Interviewer: How does a helical binder grip a surface where exposed aromatic rings sit among charged side chains? That is the problem posed by this YicC/YloC family endoribonuclease from Eubacteriales, possibly one domain of it.

Target: MVRSMTGFGRHEATVDGRDIVVEIKSVNHRYYEFNCRTTRGYNFLEEKLKSYIKEKVSRGKIDVYVSLSQKEDTESIVKINPSLAQGYINALKKLSTDYGVTDDISVSTVAQYNDIFQVHRAPEDEEEVWNAVKEVLDVALDNFIKMSRRREDEG

Starting binder: SDDLDELREFFEEYIEEDDEEGILELIDFVESMIEHREEFLEEMLEDEDDGYYSKEEIEDLKEYIEDLKEMLEEMREGYEEWKEEQAQ

Co-folded model of the target and the binder:
């Protein structure tokens, strides 16, 4: 067990179609302190990062920064708002019955009303994200250890 | 703040030890810090109207980025001086 480590390390790589950046900085501090900032929406990583890094760096003020992009080929899910779609269909049928125009309702006709579509991203698998981050984190930690200096008591 | 002073101390120690690898790696690290904080600042500003980040938080980050840039300029100047001394 090292007494404390002061230093820094970073690594950046593309893993699983994500650009991931990890920065680690540690300075001597009277109390153990862990500070972490992750990309918005990835707060679930913070406890994983804290636990994993504490196994390797257990003293000091540790600052960790993790940035990751969304997966480049993330699947989009397109759903239909059923009440709005039915509303348009009902209105078009009423137009036919009340005004004597031909009923030619089709998928193409209804699809022209763009607001019936809802676009969502597929949910991300937290373990897959963590494993991708961990791959970059391991290299950042190795670089941190390489650039680190152990401080003895200054007496 | 305190973390910037620690980075300056690392830089001075690398200079004293004639550790060019340490000097260059630290400069690269600070450059990366600035780049990623500027990206985060852009994100904070896009969300400003939603009240997600306070005005104080945004201004604190801006000040921190400026402090990092000042430190980076100092490190770059120190590195150039160190190189001139090595060439003598």
């Amino acid at each position: 067990m090292v007494r404390s480590m002061t230093g820094f390390g970073r690594h950046e790589a593309t893993v699983d179609g994500r650009d991931i950046v990890v920065e680690i900085k540690s300075v001597n501090h009277r109390y153990y302190e862990f500070n972490c900032r992750t990309t918005r929406g990835y707060n679930f990583l913070e406890e994983k990062l804290k636990s994993y890094i504490k196994e390797k760096v257990s003293r000091g003020k540790i600052d960790v920064y993790v940035s990751l992009s969304q997966k480049e080929d993330t699947e989009s899910i397109v759903k239909i708002n059923p009440s709005l779609a039915q509303g348009y269909i009902n209105a078009l049928k009423k137009l036919s019955t009340d005004y004597g125009v031909t009923d030619d309702i089709s998928v193409s006709t209804v699809a022209q009303y763009n607001d019936i579509f809802q676009v969502h991203r597929a949910p991300e698998d937290e373990e897959e994200v963590w494993n991708a981050v961990k791959e970059v984190l391991d290299v950042a930690l190795d670089n941190f250890i390489k650039m680190s200096r152990r401080r003895e008591d200054e007496g | 703040s305190d973390d910037l002073d620690e980075l300056r101390e690392f830089f001075e120690e690398y200079i004293e030890e004639d550790d060019e690898e340490g000097i260059l790696e630290l400069i690269d690290f600070v450059e990366s810090m600035i780049e990623h904080r500027e990206e985060f600042l852009e994100e904070m500003l896009e969300d400003e109207d939603d009240g997600y980040y306070s005005k104080e938080e945004i201004e604190d980050l801006k000040e921190y980025i400026e402090d990092l840039k000042e430190m980076l300029e100092e490190m770059r100047e120190g590195y150039e001086e160190w190189k001139e001394e090595q060439a003598q």

Designer: It has to cover greasy patches without stranding polar groups. All structures and binding effects here are computed, not measured.

Interviewer: In binder helix 1, Y14 rests on target F8 and hydrogen-bonds to the backbone of target M147. What happens to binding with Y14F?

Designer: It is predicted to improve, making this the parent. F14 lies against both residues, perhaps fitting better without a hydroxyl, though the pose also shifts.

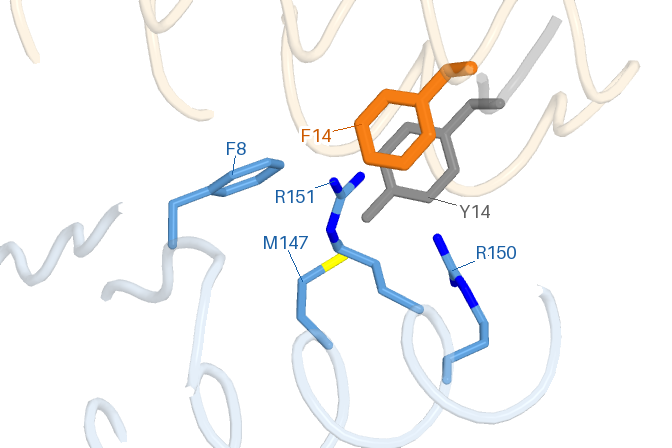
Y14F near target F8 and M147, with the old side chain gray, the new orange and target residues blue. Dashes in these pictures mark polar contacts in a single prediction; only those that persist from model to model count as bonds in the text.

Interviewer: The binder's R37, in helix 2, pairs with target E23 and leans on target Y65. Should I prioritize R37Q?

Designer: No, predicted binding falls. Glutamine only grazes the target's own R37, and the pose moves. Losing the salt bridge probably hurts.

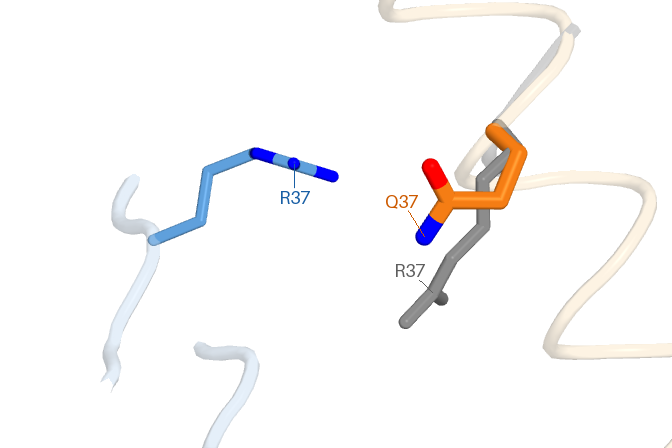
R37Q near target R37, the old binder overlaid on the new pose.

Interviewer: Binder E6 contacts target V27 and K61, while binder E21 pairs with target R150. Could E6R, E21G and R37I together tighten the hold?

Designer: No, the modelled hold is far looser, with no reliable pose. Three salt-bridging residues go at once, so none can be singled out.

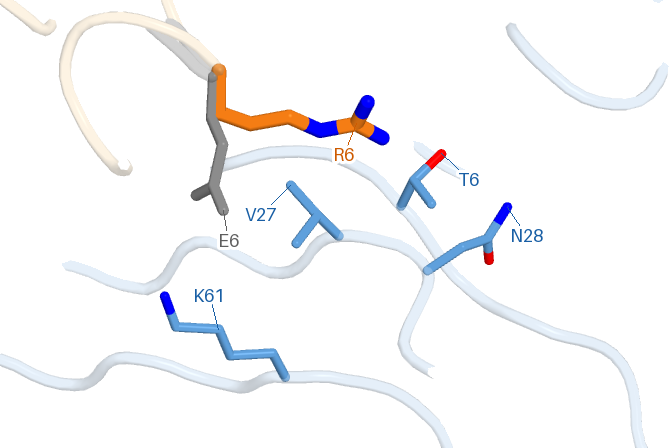
E6R near target V27 and K61, the variant overlaid on the earlier pose.

Interviewer: Binder F10 covers target G7, F8 and V27, binder E17 has no steady partner, and loop residue D19 pairs with target R150. What happens with F10S, E17D and D19N?

Designer: Predicted binding weakens. S10 hydrogen-bonds to target R151, D17 stays unengaged, and N19 only brushes target R150. The lost ring or the lost charge could be responsible.

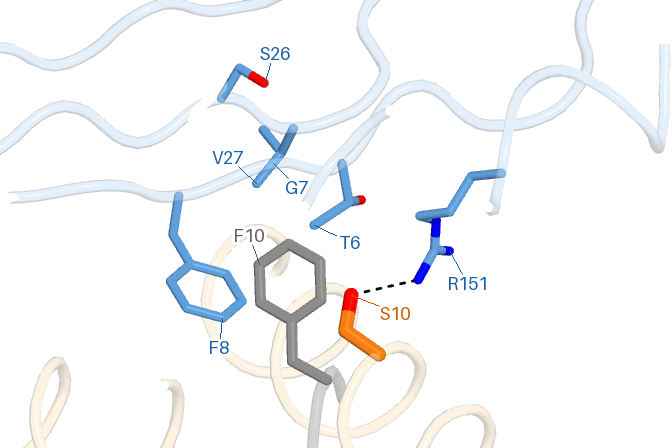
F10S near target G7, F8, V27 and R151.

Interviewer: In helix 2, binder H36 sits against target V21 and Y65. Is H36F worth prioritizing?

Designer: No, computed binding drops. Phenylalanine keeps both contacts and adds target S67, but binder Y52 leaves target R40. The larger ring may fit poorly.

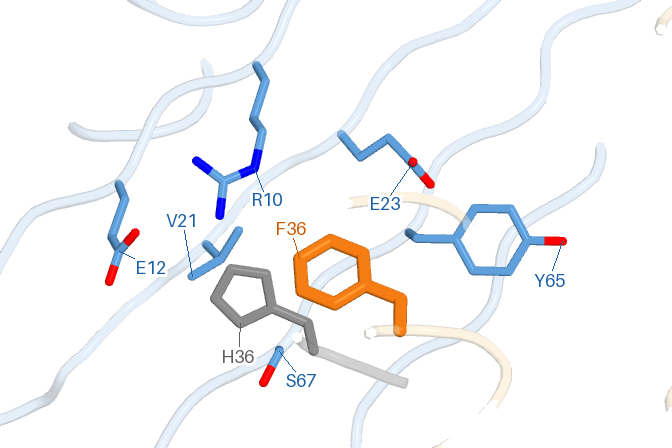
H36F near target V21, Y65 and S67.

Interviewer: Binder L26 also meets target F8. Could L26N give a tighter hold?

Designer: No, a far looser one is predicted. Asparagine still touches that ring, but a polar amide is probably a poor replacement for leucine's hydrocarbon.

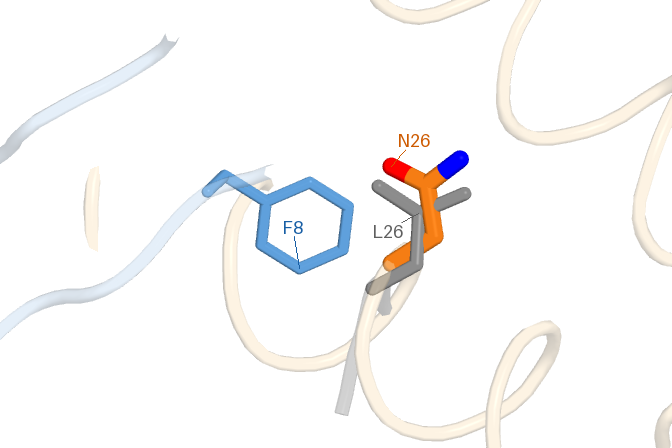
L26N beside target F8.

Interviewer: What happens if we go with E17I, at that unpartnered helix 1 position?

Designer: Binding is expected to weaken. Isoleucine finds no partner either. Binder F10 loses target V27 and binder E25 loses target F8, but the contacts don't show why.

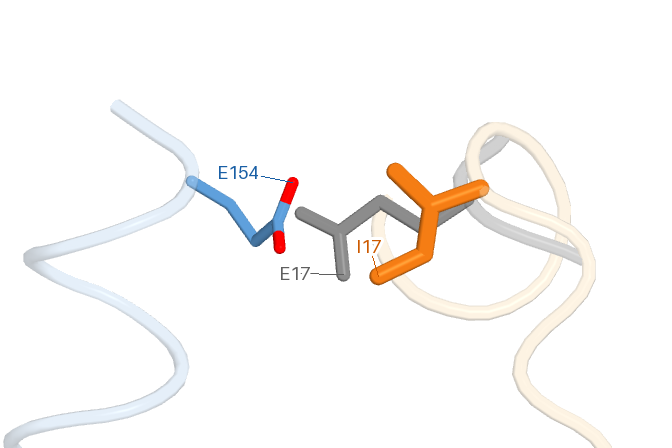
E17I near target E154, the old binder overlaid on the new pose.

Interviewer: Binder E25 touches target F8 and M147 and pairs with target R150. Binder E43 has no steady contact, and binder Y53 skims target R40. Should I prioritize E25K with E43A and Y53F?

Designer: No, predicted binding falls sharply. K25 keeps only target F8, while A43 and F53 engage nothing. Reversing the charge near target R150 is a plausible cause, though not isolated.

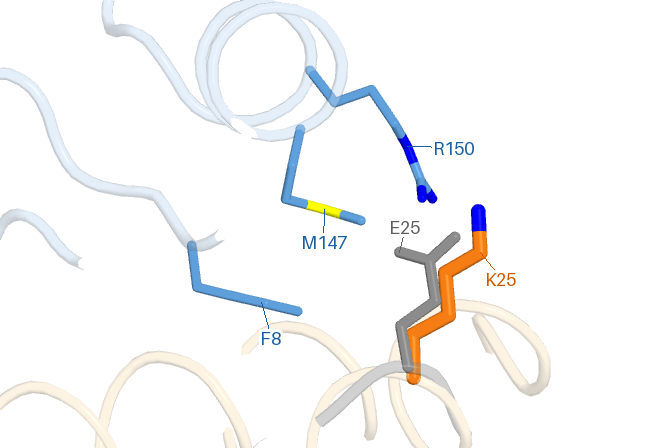
E25K near target F8, M147 and R150.

Interviewer: Could F10Y tighten the hold of the ring lying over target G7, F8 and V27?

Designer: No, the computed hold is much looser. Tyrosine contacts target T6 and F8 and hydrogen-bonds to the target backbone at G7 and S26. Those bonds may not repay stripping water from the hydroxyl.

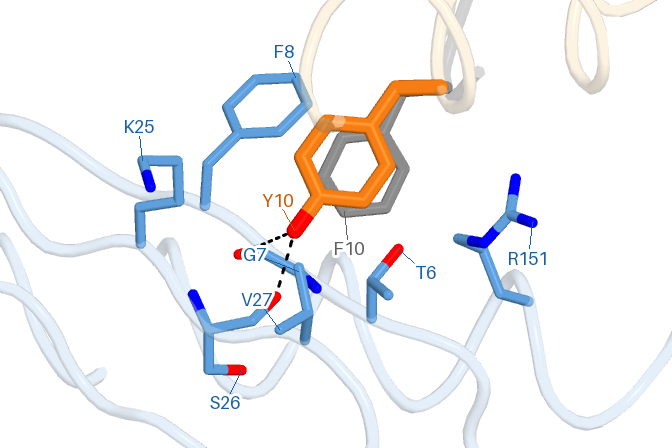
F10Y near target T6, G7, F8 and S26.

Interviewer: Binder L7 lies on target K25, binder E35 has no steady partner, and binder H36 meets target V21 and Y65. What happens with L7F, E35K and H36L?

Designer: Predicted binding improves, and this becomes the parent. F7 stays on target K25, K35 remains free, and L36 touches target E23 and Y65. Binder M33 and F40 gain contacts with target K25 and R37, respectively. Better nonpolar packing may explain it, but no single substitution earns the credit.

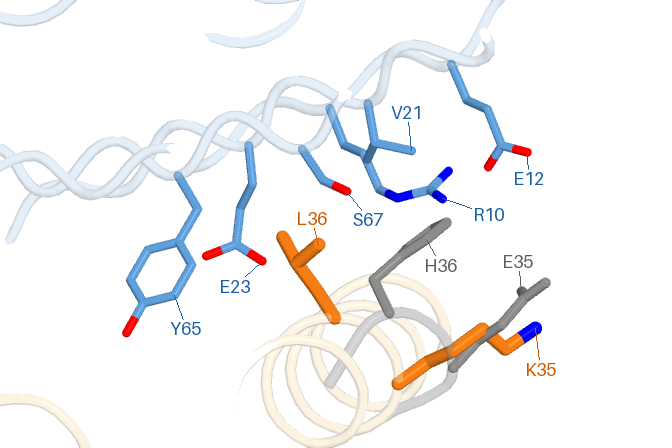
H36L and E35K, with target V21, E23 and Y65.

Interviewer: Binder E17 now sits near the like charge of target E154. Should I prioritize E17R?

Designer: No particular reason to; predicted binding is about unchanged, so the parent stays. Arginine hydrogen-bonds to the backbone of target R150, but binder E25 loses target F8, perhaps offsetting that.

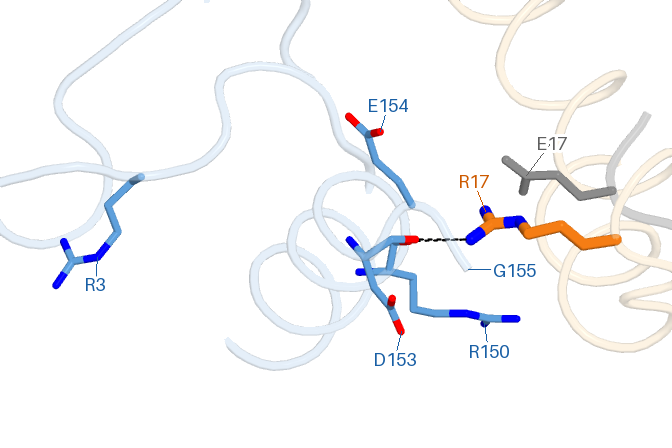
E17R near target R150 and E154.

Interviewer: Binder E21 now only grazes target R150. Could E21V strengthen the grip?

Designer: No, the modelled hold stays similar, and we keep the parent. Valine has no steady contact, so a marginal touch seems dispensable.

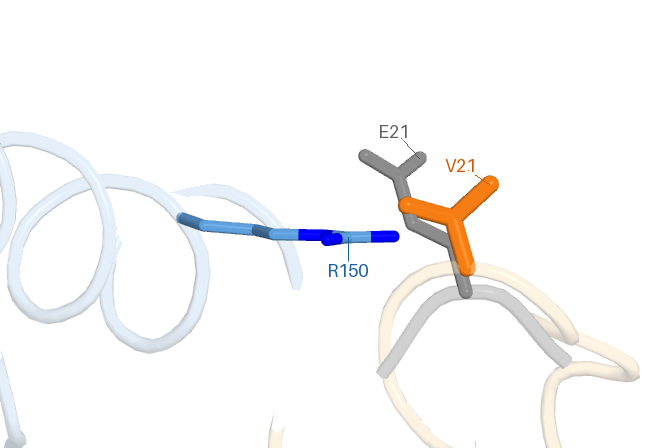
E21V near target R150.

Interviewer: Binder L36 rests on target E23 and Y65. What happens with L36F?

Designer: Predicted binding gets much weaker. The ring again meets target V21, Y65 and S67, while binder F40 loses target T38, T39 and Y65. It may crowd that neighbour one helical turn away.

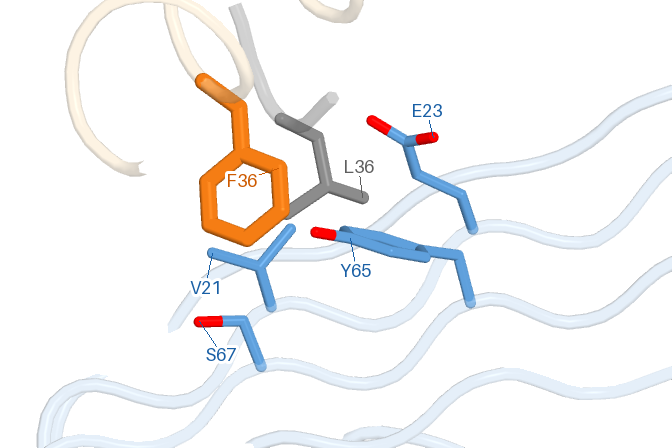
L36F near target V21, E23, Y65 and S67.

Interviewer: Should I prioritize E17S, removing the charge near target E154?

Designer: Not especially; computed binding hardly moves, and the parent stands. Serine just brushes target E154, suggesting that the repulsion costs little.

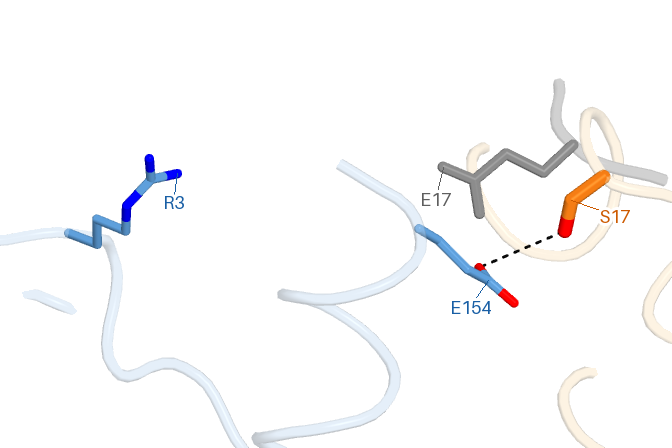
E17S near target R3 and E154.

Interviewer: In helix 2, binder E39 makes only glancing contact with target S67. Could E39R give a tighter hold?

Designer: Yes, a tighter hold is predicted, and we keep it. Arginine hydrogen-bonds to target S67, perhaps helped by its reach. Glutamate makes such a bond in the E17R design too, so the bond alone may not explain the gain.

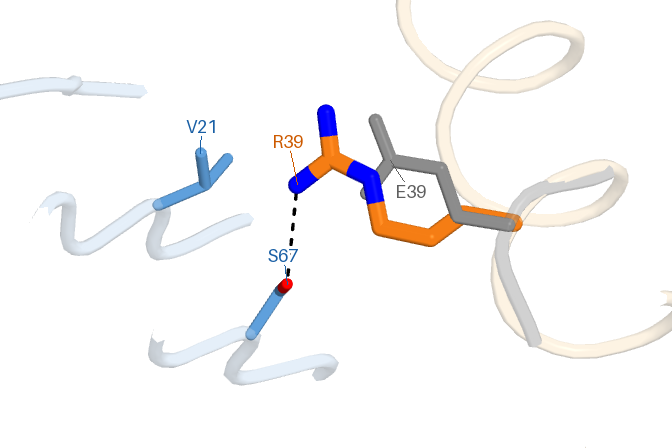
E39R near target V21 and S67.

Interviewer: Which design is best overall?

Designer: That one, carrying L7F, Y14F, E35K, H36L and E39R. It is predicted to bind far better than the start.

Final binder: SDDLDEFREFFEEFIEEDDEEGILELIDFVESMIKLRERFLEEMLEDEDDGYYSKEEIEDLKEYIEDLKEMLEEMREGYEEWKEEQAQ

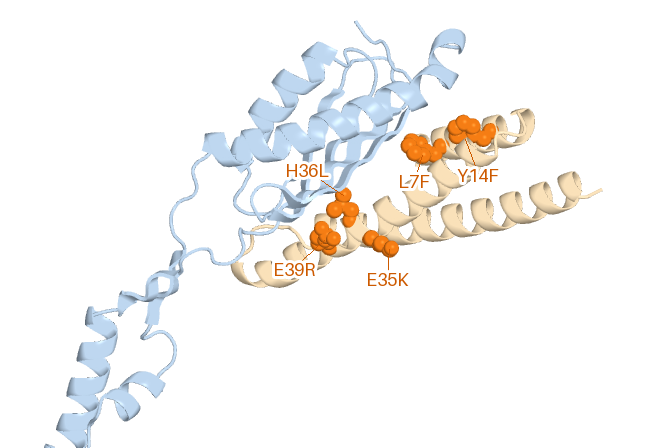
The final complex, target pale blue and binder pale orange, with changed side chains as orange spheres.

Interviewer: So what does this target want?

Designer: The predictions favor nonpolar cover around target F8, supplied by binder F7, F10, L26 and F29. They also prefer phenylalanine to tyrosine at binder position 14, although its contacts vary between designs. Around target Y65, they favor binder L36 alongside F40.

For polar partners, the favored design has binder R37 pairing with target E23, binder R39 reaching target S67, and acidic residues facing target K25, R40, R150 and R151. Binder positions 17 and 21 offer no predicted gain from the substitutions tried, and isoleucine at 17 does worse.

On the binder, the predictions argue against tyrosine at 10, asparagine at 26, phenylalanine at 36 and glutamine at 37, and less certainly against reversing the charges at 6 or 25.